# Reading a nanobody interface through its substitutions

The target, a bacterial plasmid pRiA4b ORF-3 family protein: MSLRDVEPEVWRRIVVRSEMPLRKLSLALERAMGWEGYHLHLFDVAGVLFGEPDEDADYMIHENAAAVKHLLPRVGASLRWDYDFGDGWEHDVVVEAIESAVDGKRYPVCLDGARACPPEDCGGTSGYERLLAALADPNDPEHERLVEWAPDGFDPQVFDLVAANRRLRAR

The starting nanobody: EVQLVESGGGLVQAGGSLRLSCVASGITFSTTFLAWYRQPPGNERDWVATIFDGDPFYADSVKGRFTVSRDNAKNTLYLQMNSLEPEDTATYYCWDYDADIWGQGTLVTVSS

Computed backbone of the complex, before any changes:
Amino acid sequence: MSLRDVEPEVWRRIVVRSEMPLRKLSLALERAMGWEGYHLHLFDVAGVLFGEPDEDADYMIHENAAAVKHLLPRVGASLRWDYDFGDGWEHDVVVEAIESAVDGKRYPVCLDGARACPPEDCGGTSGYERLLAALADPNDPEHERLVEWAPDGFDPQVFDLVAANRRLRAR
Amino acid sequence: EVQLVESGGGLVQAGGSLRLSCVASGITFSTTFLAWYRQPPGNERDWVATIFDGDPFYADSVKGRFTVSRDNAKNTLYLQMNSLEPEDTATYYCWDYDADIWGQGTLVTVSS
């Protein structure tokens, strides 16, 4: 999974069961990435939308009707996963491999990744670019304010694999 | 040989109707995820309609005018197109998502 339109690239490599319900996939993606889950999401497969439709959204397939295997059935299959319709975070999810589950191993699991998740409500990709620029330059007029605003210990360069897997195991 | 073959396209006046067919050979259609797309001249391929797990879904631009259906006994996917508009002019493709197989397309031209 890779966060779209962010440089340097923010990404995660996770393993999920093919039978995992789509609602649980969304939760796994949030937790692997580091999103706090306060916002809505959807899946987009070449224009076909999956998510939690309200009663009037008959163009969207309810995510409870689907599992990972239905949307990601083969190596190279891909989808877009959107988080927070206000900030507009788009993620590219691509199948790298399909293998038999290992007996006794727990899934989902994060194997690798790069860089921190953008802070919630930072204003999308444009807001995040501004945040990174201000944090990198002590002479930026916004430097002190944005250092204080950013989450405690936020380091955009750091990916914490142990923390990601702890979030995936919660619940 | 595995292939999807669309048929039923042609020239029709605005307000008219056409029924497209897509027949699978060498493979049985997916039970889960089948779709129709269209590519207007000089444009990208756009989603039109899907059958997912037996239920139909439609793009807003065709809702109420188009009906997607399937006949498992004939291994055929259908698109009934009513109240056709010039904007519906495109090459129409069927897609078996699970097999990742596209048909070659059938041209629909809607004249004013």
């Amino acid at each position: 999974m890779s966060l779209r339109d962010v440089e340097p690239e923010v990404w995660r490599r996770i393993v999920v069961r093919s039978e995992m319900p789509l609602r649980k996939l969304s939760l796994a993606l949030e937790r692997a990435m580091g999103w706090e889950g306060y916002h809505l999401h959807l899946f987009d497969v070449a224009g076909v939308l999956f998510g939690e439709p309200d009663e009037d959204a008959d163009y969207m397939i309810h995510e409870n009707a689907a599992a990972v295997k239905h949307l990601l059935p083969r190596v190279g299959a891909s989808l877009r996963w959107d988080y927070d319709f206000g900030d507009g975070w788009e993620h590219d999810v691509v199948v790298e491999a399909i293998e038999s589950a290992v007996d006794g191993k727990r899934y989902p699991v994060c194997l690798d990744g790069a860089r921190a998740c953008p802070p919630e409500d930072c204003g999308g990709t444009s807001g995040y670019e501004r945040l990174l620029a201000a944090l990198a330059d002590p002479n930026d007029p916004e430097h002190e304010r944005l250092v204080e605003w950013a989450p405690d210990g936020f380091d955009p360069q750091v990916f914490d694999l142990v923390a990601a897997n702890r979030r995936l195991r919660a619940r | 040989e595995v292939q999807l073959v669309e048929s039923g396209g042609g020239l029709v006046q605005a307000g008219g109707s056409l029924r497209l067919s897509c027949v699978a050979s060498g493979i049985t259609f997916s039970t889960t995820f089948l779709a129709w797309y269209r590519q207007p001249p000089g444009n990208e391929r756009d989603w039109v309609a899907t059958i997912f797990d037996g239920d139909p879904f439609y793009a807003d631009s065709v809702k109420g005018r188009f009906t997607v259906s399937r006949d498992n006994a004939k291994n055929t996917l259908y698109l009934q197109m009513n109240s056709l508009e010039p904007e519906d002019t495109a090459t129409y493709y069927c897609w078996d998502y699970d097999a990742d197989i596209w048909g070659q397309g059938t041209l629909v031209t809607v004249s004013s």

The site on the target spans strand residues V45, V48 and F50, helical residues A65, H70 and L71, and loop residues including A46, D58 to I61, P73 and R74. Structures and binding changes alike come from a computer model, not from measurement. Numbering is sequential along each chain rather than an antibody scheme. All substitutions are in the binder, and each variant is built on and compared with the best design so far.

## T31P/F57Y

Q: Is T31P/F57Y predicted to reduce affinity for the target?

A: No, it raises predicted affinity, and both substitutions are kept. CDR1 position 31 has no steady contact before or after. In CDR2, tyrosine lies against target M60 and I61 just as phenylalanine does. The contacts do not explain the gain or show which change is responsible.

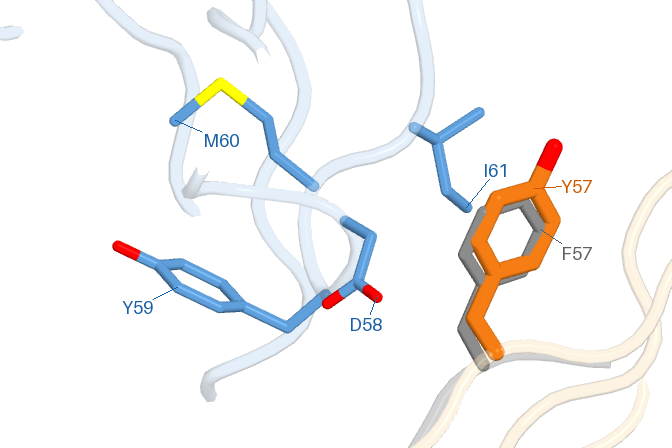
F57Y beside target D58, Y59, M60 and I61, with the old side chain gray, the new one orange and target residues blue. Here and below, any dashes link polar atoms that lie close in one sampled model; a bond that most other predictions lack is treated as absent in the text.

## F52L

Q: Is F52L predicted to bind better, worse or the same?

A: Far worse, so F52 stays. This CDR2 ring rests on target F50, I61, A65, A66 and H70. With leucine, the model finds no reliable binding arrangement, suggesting that this broad patch needs more than a smaller hydrophobic group.

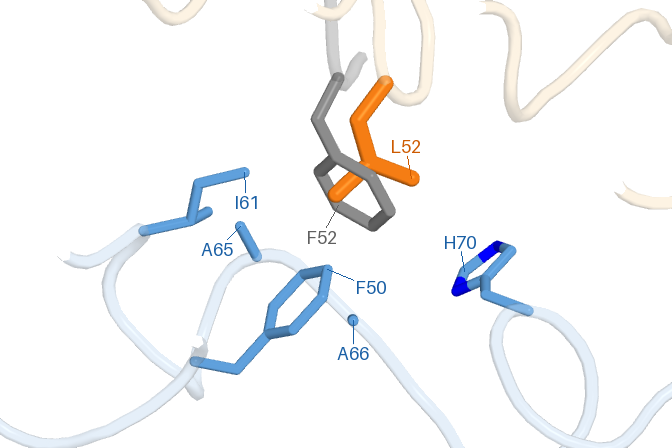
F52L with target F50, I61, A65, A66 and H70.

## F33R

Q: Which way is F33R expected to shift affinity?

A: Sharply downward, and it is dropped. F33 in CDR1 covers target V45, V48 and F50, whereas the arginine variant cannot be placed with confidence. A charge is probably costly against these nonpolar side chains.

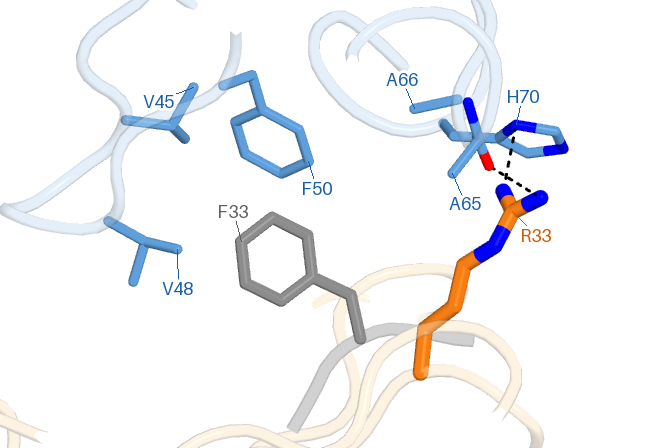
F33R near target V45, V48, F50 and H70.

## T32A/F52L/Y57N

Q: For T32A/F52L/Y57N, what is the direction of any predicted change in binding?

A: Steeply downward, with no dependable complex, so none is kept. All three side chains shrink: T32 against target H70, F52 on its hydrophobic patch, and Y57 against target M60 and I61. F52L alone fares similarly, so this says little about the other two.

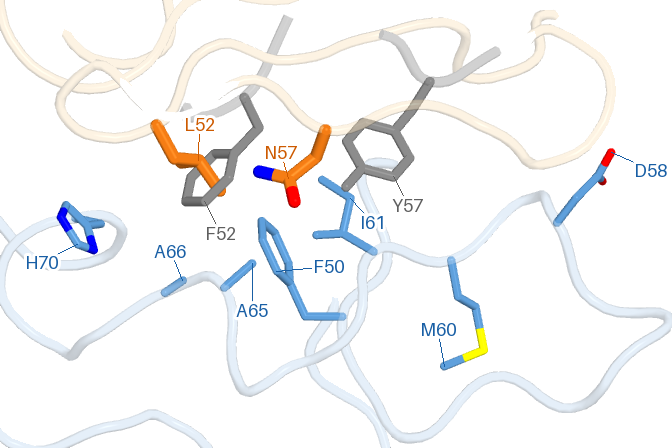
F52L and Y57N with target F50, M60, I61, A65, A66 and H70.

## T32Y/D100Y

Q: Does T32Y/D100Y reduce predicted affinity?

A: Yes, and the pair is dropped. Y32 still touches target H70. In CDR3, Y100 spreads over target P73, R74 and A77 but gives up aspartate's salt bridge to R74. Binder F33, K63 and W95 also lose packing against target V45, D58 and A46, respectively. The added bulk may unsettle the wider fit.

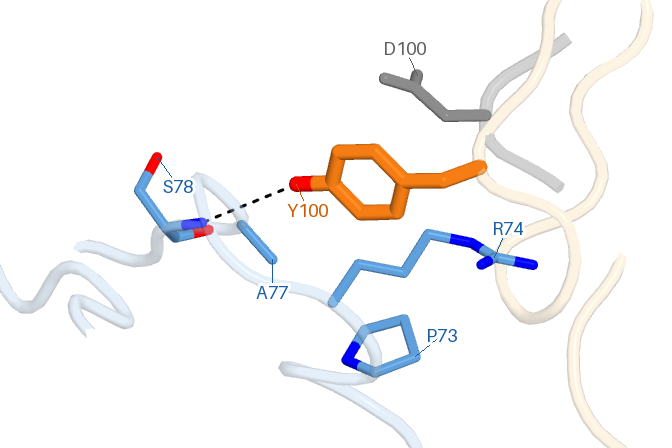
D100Y beside target P73, R74, A77 and S78.

## Y97N

Q: Is Y97N predicted to bind better, worse or the same?

A: Better, and it is carried forward. In CDR3, Y97 lies against target V45, L71 and P73 and hydrogen-bonds to the L71 backbone. Asparagine gives up that packing but bonds to the backbones of both H70 and L71, while its own backbone still bonds to target R74. Binder F52 now reaches L71 too. A compact amide seems to suit these exposed backbone groups.

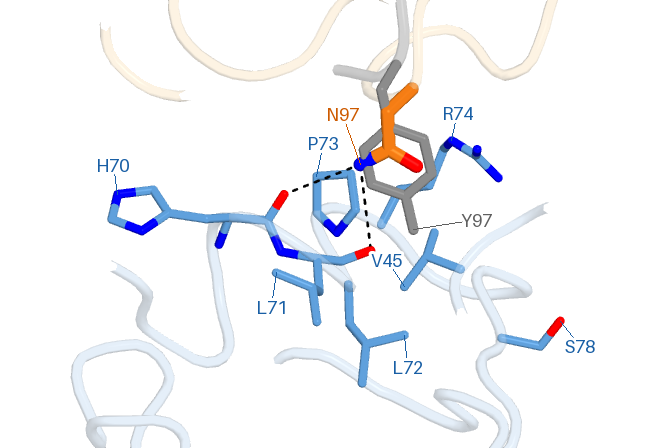
Y97N among target V45, H70, L71, P73 and R74.

## F52L

Q: With N97 present, which way is F52L expected to shift affinity?

A: Downward, so F52 stays. This time a complex is modelled: phenylalanine spans target F50, I61, A66, H70 and L71, while leucine reaches only F50 and A65. Binder F33 and W47 pick up target L71 and I61, respectively, but apparently cannot make up for the ring.

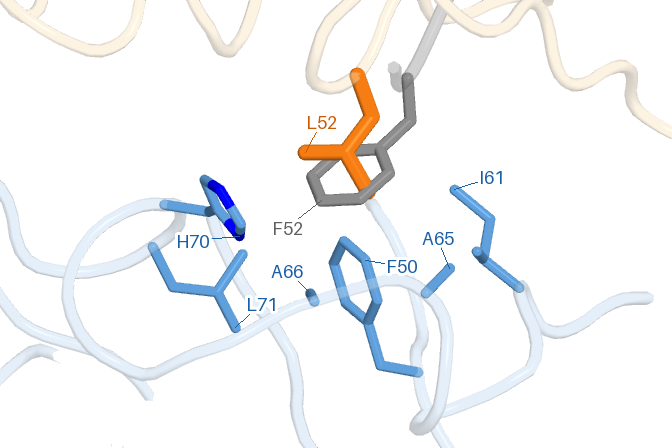
F52L with target F50, I61, A65, A66, H70 and L71.

## D98P/D100Y

Q: For D98P/D100Y, which way does predicted binding move?

A: Downward, and neither is kept. Proline, which has no backbone NH, loses this CDR3 position's backbone hydrogen bond to target R74 and only grazes the target. Binder A99 bonds to R74 instead, and Y100 again covers target P73, R74 and A77. Despite some gains elsewhere, binder F52 leaves target L71 and binder W95 leaves target A46. Either substitution could be responsible.

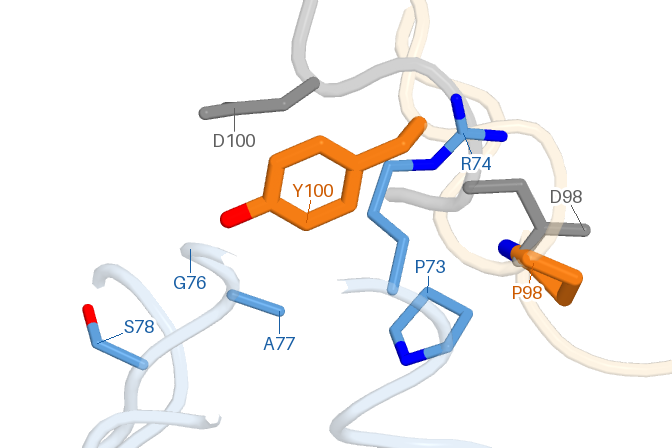
D98P and D100Y near target P73, R74 and A77.

## T32R

Q: Is T32R predicted to reduce affinity?

A: Yes, so threonine stays. Arginine keeps the contact with target H70 and adds a hydrogen bond to it. However, binder F52 trades target L71 for A65, and binder N97 loses its bond to the L71 backbone. The long side chain may disturb its neighbours more than its new bond repays.

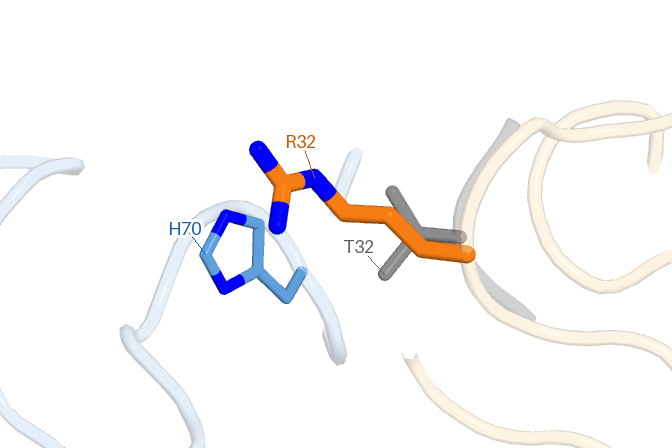
T32R beside target H70.

## Y58L/W95L/D100Y

Q: Is Y58L/W95L/D100Y predicted to bind better, worse or the same?

A: Far worse, with no credible placement, and it is dropped. Beforehand, Y58 in CDR2 only brushes target Y59, W95 in CDR3 rests on target A46, and D100 touches target R74. Losing the broad tryptophan ring is a plausible cause, but it is not tested alone.

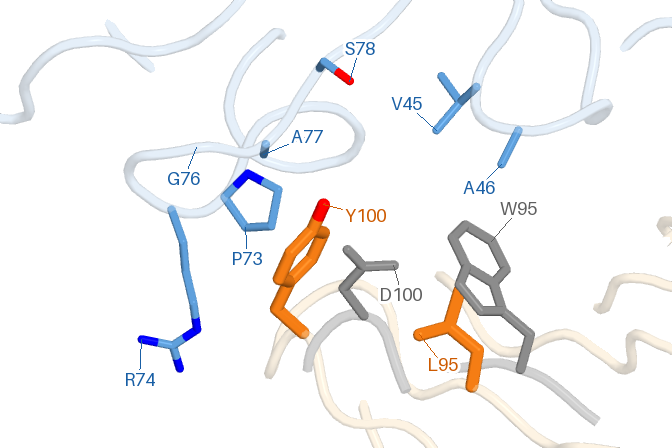
W95L and D100Y with target V45, A46, P73, R74 and A77.

## D55T/D98L/D100N

Q: Which way is D55T/D98L/D100N expected to shift affinity?

A: Upward, and all three are carried forward. CDR2 position 55 has no steady contact either way. L98 exchanges a backbone hydrogen bond to target R74 for nonpolar contact with target P73. N100 lies against R74 like the aspartate, whose salt bridge is already absent by this stage. Better packing or the removal of three negative charges may help, but the effects cannot be separated.

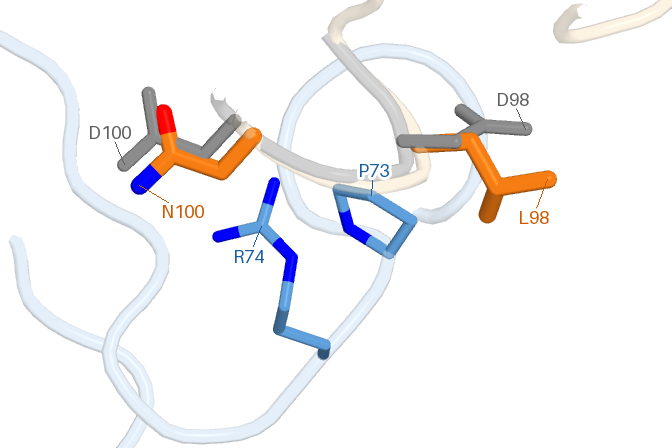
D98L and D100N beside target P73 and R74.

## F52P/L98F

Q: For F52P/L98F, what is the direction of any predicted change?

A: Sharply downward, and both are dropped. F98 keeps leucine's contact with target P73, but P52 touches only target A65 in place of the whole patch. The binder shifts, making new contacts around target H70 and A65 while binder T32, F33 and Y37 lose packing on H70, V45 and A46, respectively. The other results at 52 make proline the likelier cause.

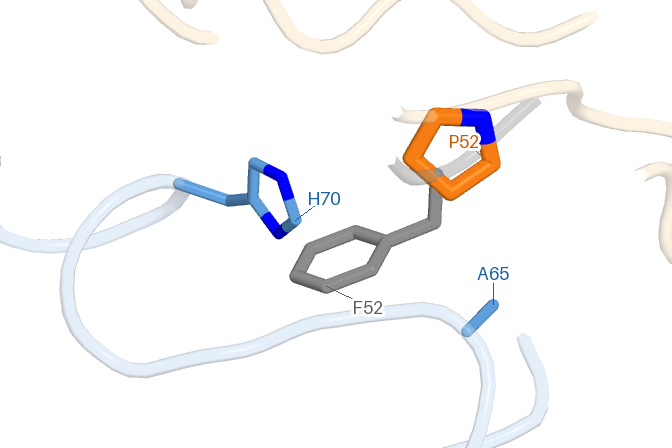
F52P near target A65 and H70, with the old binder laid onto the new pose.

## N97V

Q: Does N97V reduce predicted affinity?

A: Yes, greatly, so N97 stays. Asparagine bonds to the target H70 backbone, and through its own backbone to target R74. With valine, no trustworthy complex emerges. Both tyrosine and asparagine can hydrogen-bond through their side chains and valine cannot, which may explain the difference.

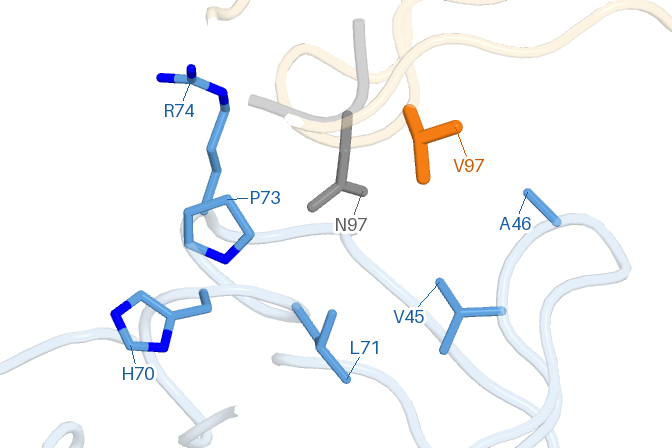
N97V among target V45, H70, L71, P73 and R74.

## T50I/Y57L

Q: Is T50I/Y57L predicted to bind better, worse or the same?

A: Far worse, and it is dropped. In CDR2, I50 turns a glancing contact with target V48 into real packing, but L57 retains only target I61 and loses M60. Binder K63 stops packing against target D58, while binder D60 comes close to that like charge. Reduced coverage and repulsion may both contribute.

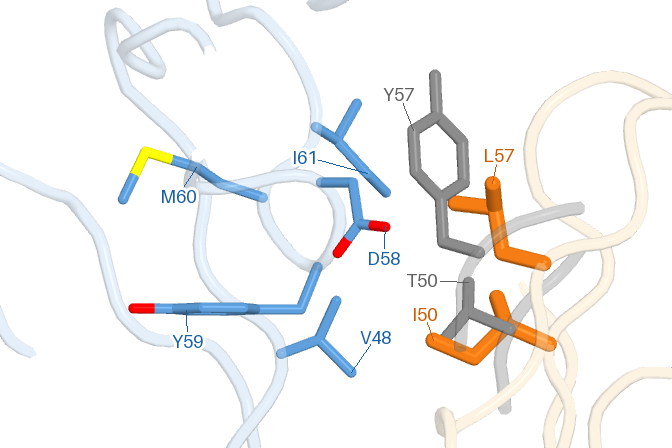
T50I and Y57L with target V48, D58, M60 and I61.

## Y58R

Q: Which way is Y58R expected to shift affinity?

A: Neither way; predicted affinity is about unchanged, and Y58 stays. Tyrosine only skims target Y59, whereas arginine forms a salt bridge and a backbone-to-backbone hydrogen bond with target D58. Binder Y57 and K63 also gain contacts. These additions may be offset by the cost of drawing charged groups out of water.

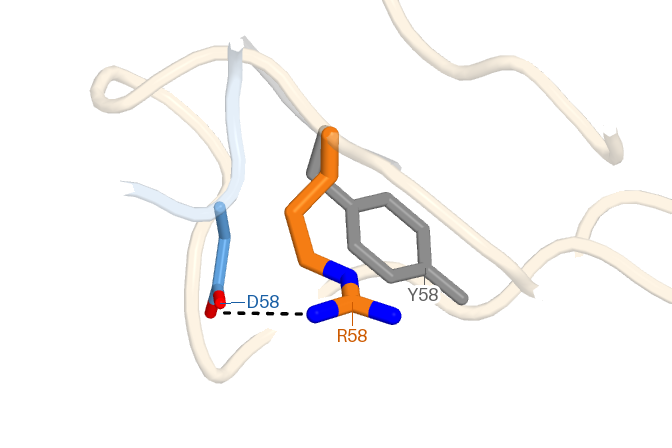
Y58R beside target D58.

## F52S/A99Q

Q: For F52S/A99Q, which way does predicted binding move?

A: Steeply downward, with no convincing complex, and neither is kept. A99 in CDR3 hardly meets target R74, while F52 covers the patch around target F50, I61 and L71. Small, polar serine probably cannot fill that role, though glutamine's share is unknown.

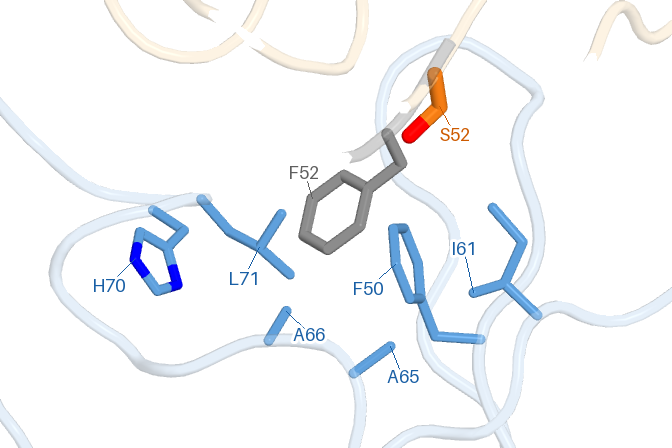
F52S with target F50, I61, A65, A66, H70 and L71.

## F33N/A59Y

Q: Is F33N/A59Y predicted to reduce affinity?

A: Yes, greatly, and it is dropped. The model cannot settle on a placement. A59 in CDR2 has no steady contact, whereas F33 covers target V45, V48 and F50. As with F33R, polarity on this nonpolar surface is the likelier problem, although A59Y is not isolated.

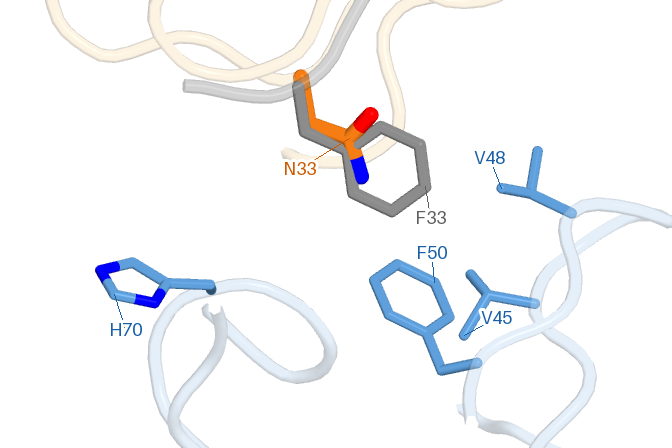
F33N near target V45, V48, F50 and H70, with the variant laid onto the earlier design's pose.

## The resulting design

The best design overall carries T31P/D55T/F57Y/Y97N/D98L/D100N. It is predicted to bind far better than the start, with a confidently modelled interface.

Its sequence: EVQLVESGGGLVQAGGSLRLSCVASGITFSPTFLAWYRQPPGNERDWVATIFDGTPYYADSVKGRFTVSRDNAKNTLYLQMNSLEPEDTATYYCWDNLANIWGQGTLVTVSS

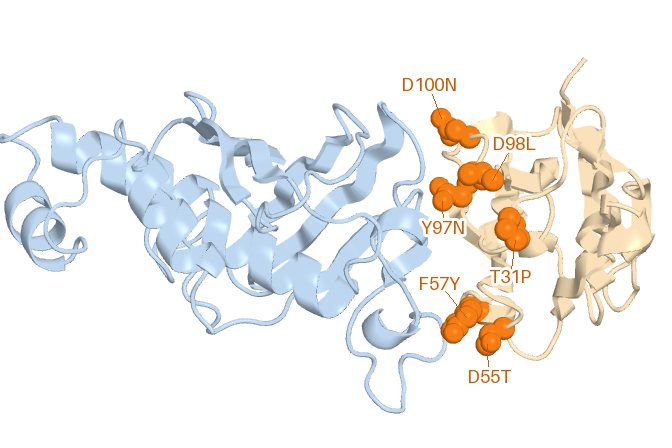
The whole final complex, with the target pale blue, the binder pale orange and side chains that differ from the start as orange spheres.

## What this target wants from a binder

The predictions favor an aromatic core: binder F33 on target V45, V48 and F50, and binder F52 across target F50, I61, A66, H70 and L71. Binder Y57 covers target M60 and I61, and W95 meets target A46, though the evidence for these rings comes only from combined substitutions. Framework residues Y37, W47 and K63, never varied, add contacts at target A46, V48 and D58.

In CDR3, the predictions favor a compact hydrogen-bonding side chain at 97, with asparagine reaching the target H70 backbone. Leucine at 98 against target P73 and asparagine at 100 against target R74 belong to a favored combination. Beside target H70, threonine at 32 is preferred to arginine.

The predictions argue against smaller side chains at 52, polar or charged ones at 33, and valine at 97. Tyrosine at 100 appears only in combinations that fare worse. An extra hydrogen bond or salt bridge brings no predicted gain at 32 or 58, so preserving the core comes first.